A helical face lined with leucine, phenylalanine and methionine, rimmed by acidic side chains and flanked by an exposed β-strand, sets a binder several tasks at once. It has to cover a greasy patch, pair with backbone hydrogen-bonding groups and sit comfortably beside negative charge. That is the site offered here by a HicB-like antitoxin domain protein from the Patescibacteria group. Every structure and outcome below is a prediction, with no measured affinity behind it.

The target sequence: MELNLSYSLPVTIFKEGDAFVAYSPALDLSTAGLSEQDAKRMFEEATQLFFEELAEMGTTESVLTDLGWEKEAGVFQPPMVVQQSMMQVRV

The starting design, a 68-residue minibinder: EEVEEFYVLRIRANPEAREEKLEAFLAIRARLAADPDVTIVSAEEIPLPGGDALYVLPFYRRRRRRRR

Predicted starting complex, target first:
Amino acid sequence: MELNLSYSLPVTIFKEGDAFVAYSPALDLSTAGLSEQDAKRMFEEATQLFFEELAEMGTTESVLTDLGWEKEAGVFQPPMVVQQSMMQVRV
Amino acid sequence: EEVEEFYVLRIRANPEAREEKLEAFLAIRARLAADPDVTIVSAEEIPLPGGDALYVLPFYRRRRRRRR
């Protein structure tokens, strides 16, 4: 039996020029690719690697706490998404 | 049958987590650099206002076949 860490992260996908970007404020991490699918796939892989490296360095708690994660029952939970919306801003 | 894909990884760090996130970024770069199908273009640190840093890693990855 293999242990897999699985978190439900808020991810926004948007376009920057000709590239697609997957961004999560829970990690302050983004990945870009030339298609929406590429950006999403790279995001999944990059976040997996990111968490693996934090675990190897023993810095998971310090980094996640800085990003606003909180422990509940001994397990870190990402910041709660309360709302996502489009806001009109006067300029 | 080979496809070359282009990716950019970006990690933003505030001053409090800058060292830890930089170390994670460099470790990811090292892991990607060891992959024979990956070509790293650059590894950049961009200072931002307020003491934040942005770490940027553009790279290509070669794949033999894509699943449909």

The binder's first strand pairs with the target's strand from Asp28 to Ala32, while its first helix lies across the target's Leu49 and Phe50. Each round mutates the incumbent, the best design so far, and is judged against it.

Round 1 tries I11N+R12N+I28S, and the modelled interaction gets much weaker. The binder's Ile11 and Ile28 both rested on the target's Phe50, and Arg12 paired through its backbone with the target's Asp28. The variant has no reliable placement. Swapping buried hydrocarbon for small polar groups is a likely cause, though the mutations cannot be separated.

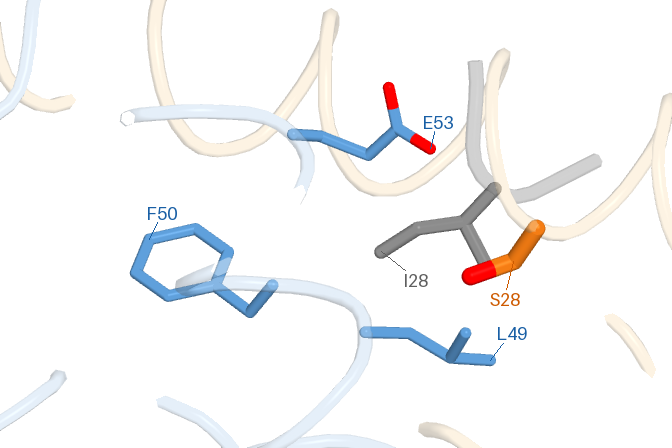
I28S near the target's Leu49, Phe50 and Glu53, with the variant laid onto the earlier pose, the old side chain gray, the new one orange and target residues blue. The close-ups each come from a single predicted structure, whose polar contacts are dashed; the discussion ignores those that don't recur across predictions.

Round 2, E20D, is predicted to diminish binding sharply. The binder's Glu20 lay against the target's Thr59 and Val63, and with aspartate no convincing complex forms. The charge is unchanged, so the missing methylene may matter, shortening the reach and pulling the carboxylate toward a nonpolar surface.

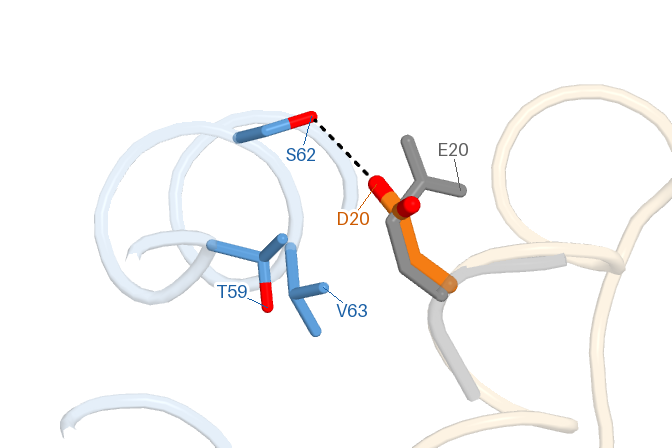
E20D beside the target's Thr59, Ser62 and Val63.

In round 3, E20L+A24L+R67E is a poorer predicted binder. Leu20 keeps the contacts glutamate had, and Leu24 extends beyond the target's Phe50 to Glu53, Leu54 and Met57. Glu67 only grazes the target's Arg41. Elsewhere, the binder's Ile11 leaves Phe50 and its Lys21 loses a hydrogen bond to the backbone of the target's Leu27. Added contact in one place may have cost fit in another.

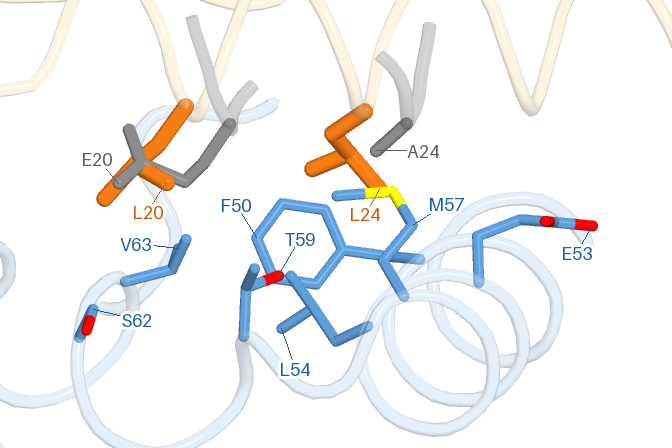
A24L and E20L among the target's Phe50, Leu54, Met57, Thr59 and Val63.

R31Y, in round 4, is expected to be a stronger binder and becomes the incumbent. Arginine touched the target's Leu49 and formed salt bridges with Glu52 and Glu53, whereas tyrosine keeps only Leu49. The contacts do not explain the gain, although exposed salt bridges are often worth little.

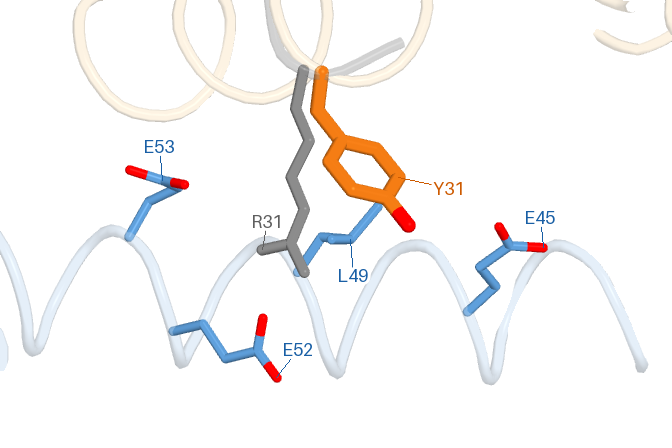
R31Y next to the target's Leu49, Glu52 and Glu53.

With E5R+E20Y+F59I in round 5, the modelled interaction gets far weaker. The binder's Glu5 sat near the target's like-charged Asp38, so arginine looks reasonable there. But the set also replaces Glu20 with a bulky ring and removes Phe59 from the target's Met42. No dependable pose remains to show which mutation hurts.

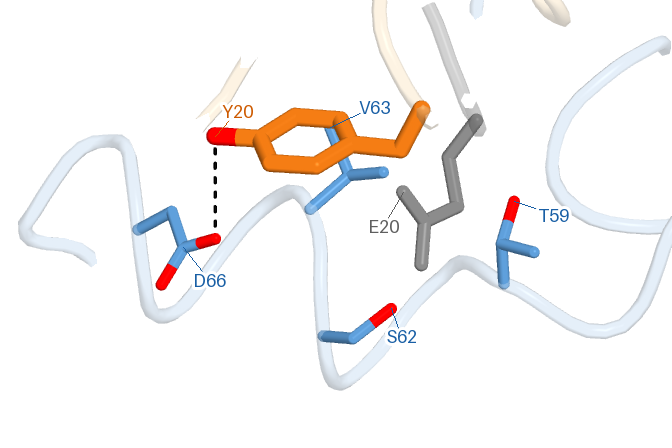
E20Y near the target's Thr59, Ser62, Val63 and Asp66.

Round 6 brings N14P, a much poorer predicted binder. The binder's Asn14 hydrogen-bonded to the target's Asp66 from the loop between strand and helix. Proline cannot donate that bond and restricts the backbone, either of which could explain why the model no longer settles on a pose.

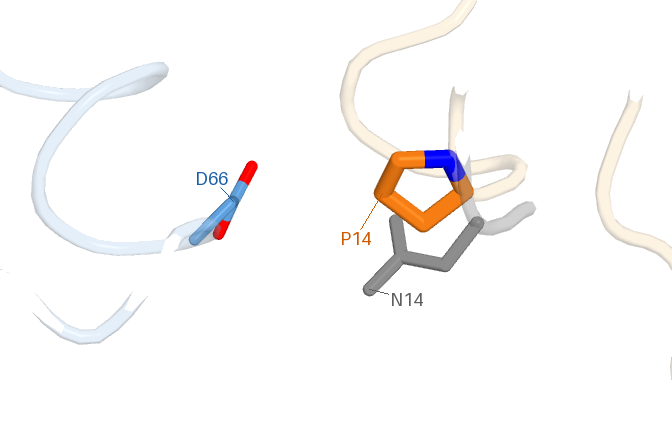
N14P opposite the target's Asp66.

Round 7 combines A17M+Y31R+L32F, which is predicted to boost binding and takes over as incumbent. Met17 keeps alanine's contact with the target's Asp66 and adds Val63, which the binder's Lys21 relinquishes. Phe32 reaches the target's Leu49, where leucine had no lasting contact, and the restored Arg31 regains its salt bridges. Since tyrosine beat arginine on its own, the larger hydrophobic residues are the likelier source of the gain.

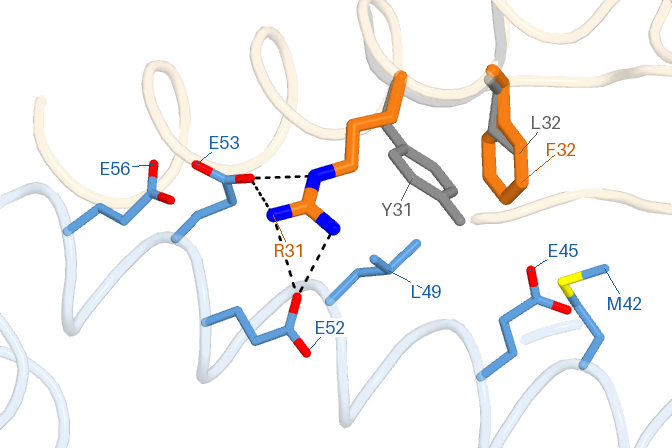
Y31R and L32F beside the target's Met42, Leu49, Glu52 and Glu53.

Y7Q follows in round 8 and is expected to be a far weaker binder. Tyrosine covered the target's Asp38 and Met42, while glutamine holds only Met42. The binder's Phe32 also reaches Met42 now, but apparently cannot make up for the broad aromatic face lost from the strand.

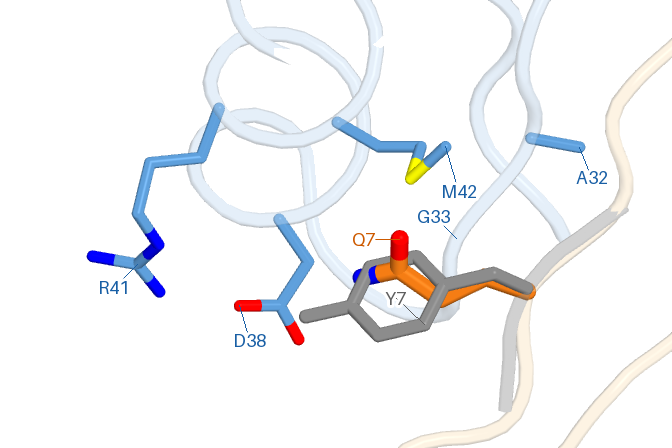
Y7Q near the target's Asp38, Arg41 and Met42.

In round 9, Y7H+M17R+K21W+E23L is predicted to diminish binding severely. All of these binder positions touched the target: Tyr7 at Asp38 and Met42, Met17 at Val63 and Asp66, Lys21 at Leu27, Phe50 and Leu67, and Glu23 at Met57. Tryptophan might crowd the space lysine occupied, but without a trustworthy pose that is conjecture.

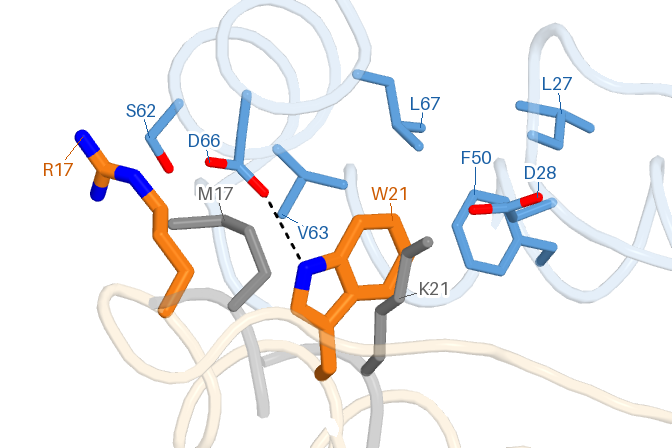
K21W and M17R near the target's Leu27, Phe50, Val63, Asp66 and Leu67.

Round 10 tests K21A, and the modelled interaction gets much weaker. Lysine laid its hydrocarbon stem on the target's Phe50 and Leu67 and hydrogen-bonded to the Leu27 backbone. Alanine can supply neither reach nor a polar tip, which plausibly explains why its placement becomes uncertain.

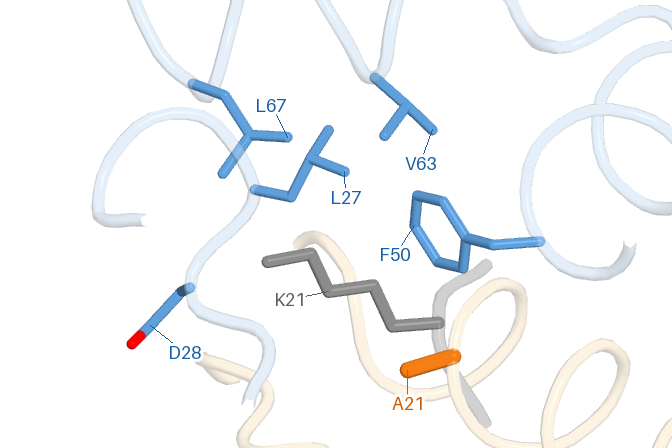
K21A among the target's Leu27, Asp28, Phe50 and Leu67.

F6K+R10M+M17R+F32L, in round 11, is a far poorer predicted binder. It removes the binder's aromatic rings from the target's Leu34 and Leu49, gives up Arg10's salt bridge with the target's Glu16, and puts a charge where Met17 met Val63. No credible complex emerges, and the loss belongs to the set as a whole.

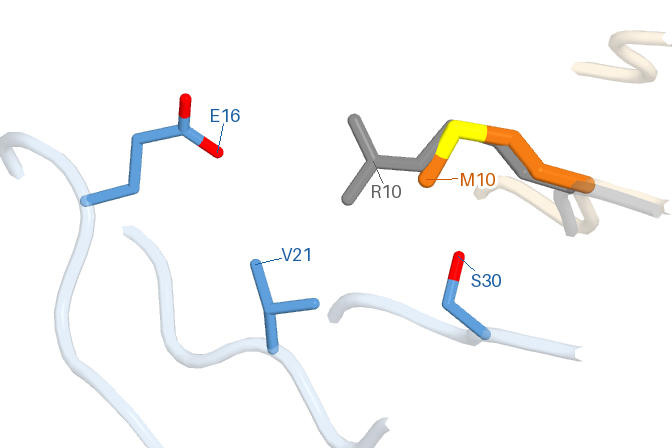
R10M near the target's Glu16, Val21 and Ser30.

Round 12's R29A is predicted to boost binding, making it the new incumbent. Neither side chain has a steady hold on the target. The binder's Phe32, however, spreads onto the target's Met42 and Glu45, while its Glu5 loses a salt bridge to Arg41 and its Lys21 loses the bond to Leu27. The benefit seems indirect, perhaps because alanine favors the helix or lets it settle differently.

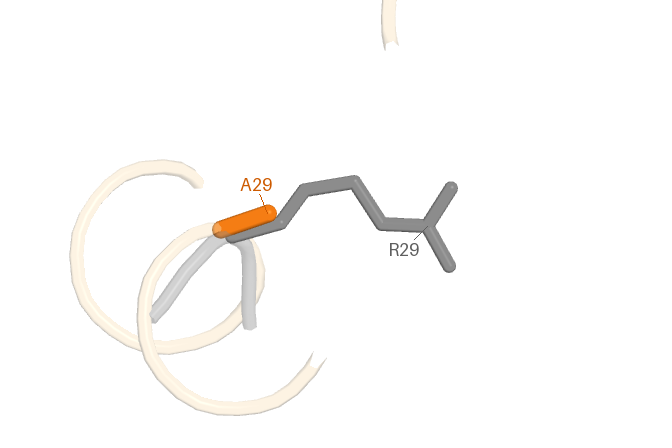
R29A, with no target residue close enough to be drawn.

With V8I+R10A+E16R+A24L in round 13, the modelled interaction gets stronger, and the set is carried forward. Ile8 and Ala10 preserve backbone pairing with the target's Ala32 and Ser30, though Arg10's salt bridge goes. The binder's Arg16 forms a salt bridge with the target's Asp66, where glutamate had no stable partner. Leu24 again spans the target's Phe50, Glu53, Leu54 and Met57, so it was probably not the sole problem in round 3. The binder's Glu20 trades Thr59 for a hydrogen bond to Ser62, and its Leu9 gains Ala46. No single mutation can claim the credit.

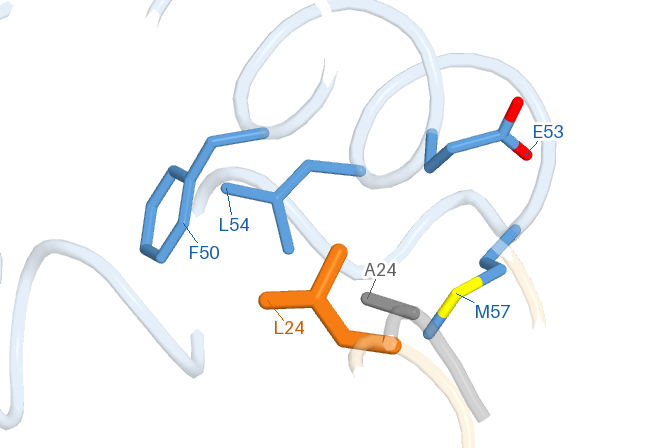
A24L against the target's Phe50, Glu53, Leu54 and Met57.

Round 14, F6I+L9P+E23D, is expected to be a much weaker binder. Ile6 gains contact with the target's Leu34, but Pro9 abandons Leu29 and Ala46, and Asp23 hardly reaches Met57. Proline is the natural suspect, since it lacks a backbone NH and distorts strands, though it is not tested alone.

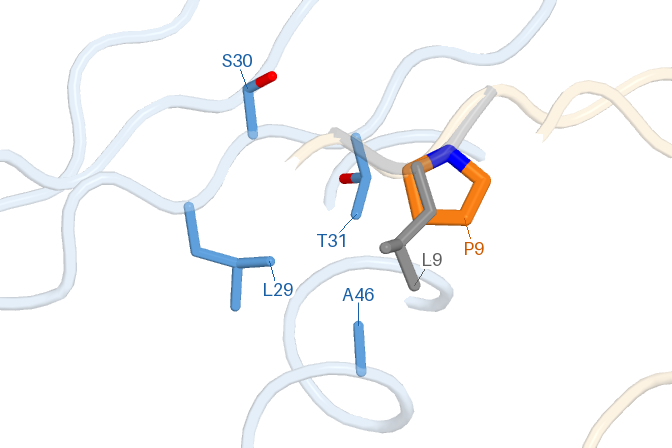
L9P beside the target's Leu29, Ser30, Thr31 and Ala46.

I28A in round 15 is predicted to diminish binding greatly. Alanine still touches the target's Leu49 but falls short of Phe50. The binder's Ile11 also loses Phe50, and its Leu9 loses Leu29 and Ala46. This suggests that Ile28 supports a whole hydrophobic cluster, consistent with the serine result in round 1.

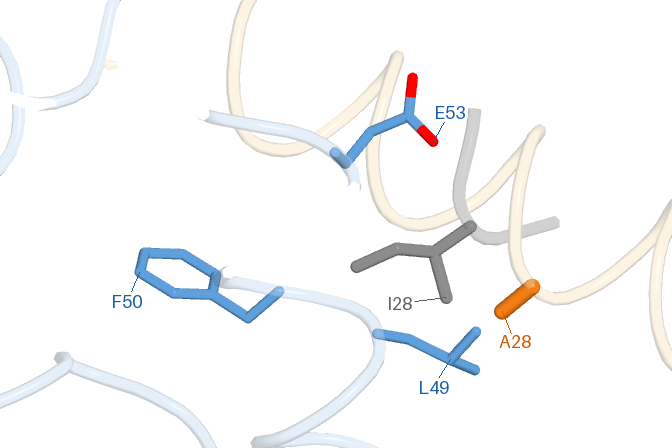
I28A facing the target's Leu49, Phe50 and Glu53.

In round 16, M17K+E20L+R31K+F32R is a much poorer predicted binder. Lys17 exchanges the target's Val63 for a hydrogen bond to Ser62, while Leu20 gives up Ser62 for Thr59 and Val63. Lys31 bridges to the target's Glu53 and Glu56 but leaves Leu49, and Arg32 retains only Leu49. The binder's Ile11 and Ile28 both lose Phe50. The new polar contacts appear to be poor compensation for the lost packing.

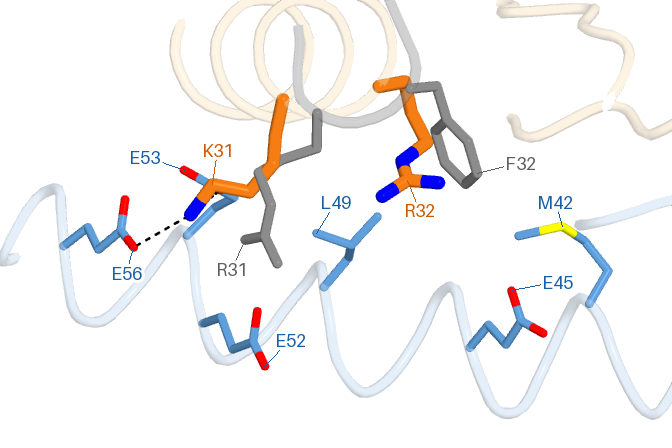
R31K and F32R near the target's Met42, Leu49, Glu53 and Glu56.

The best design is the round 13 incumbent, which carries V8I+R10A+E16R+A17M+A24L+R29A+L32F. It has a confidently modelled interface and is expected to be a far stronger binder than the start.

Its sequence: EEVEEFYILAIRANPRMREEKLELFLAIAARFAADPDVTIVSAEEIPLPGGDALYVLPFYRRRRRRRR

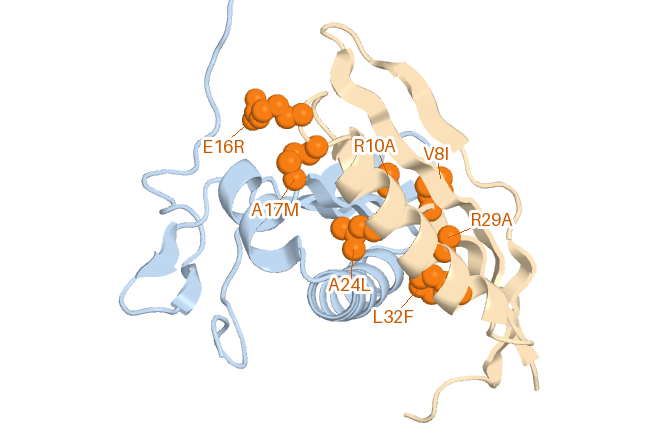
The final complex, with the target pale blue, the binder pale orange and side chains that differ from the start shown as orange spheres.

The predictions favor a binder whose strand pairs, through positions 8, 10 and 12, with the target's Ala32, Ser30 and Asp28. They also favor substantial hydrophobic side chains at the center: the binder's Leu9 on Leu29 and Ala46, its Ile11, Leu24 and Ile28 around Phe50, and its aromatic Tyr7, Phe32 and Phe59 around Met42.

At the rim, reach and polarity both seem to count. The favored design has Asn14 and Arg16 facing the target's Asp66, Met17 on Val63, Glu20 at Ser62 and a long Lys21, which ends up in a salt bridge with Asp28. Position 31 accommodates arginine or tyrosine against the target's Leu49, and position 29 prefers alanine to arginine.

The predictions argue against shortening the binder's side chains at 20, 21 or 28, losing the ring at 7, and placing proline at 14 or, probably, in the pairing strand. Despite the acidic rim, they give little support to adding positive charge at the expense of hydrophobic packing.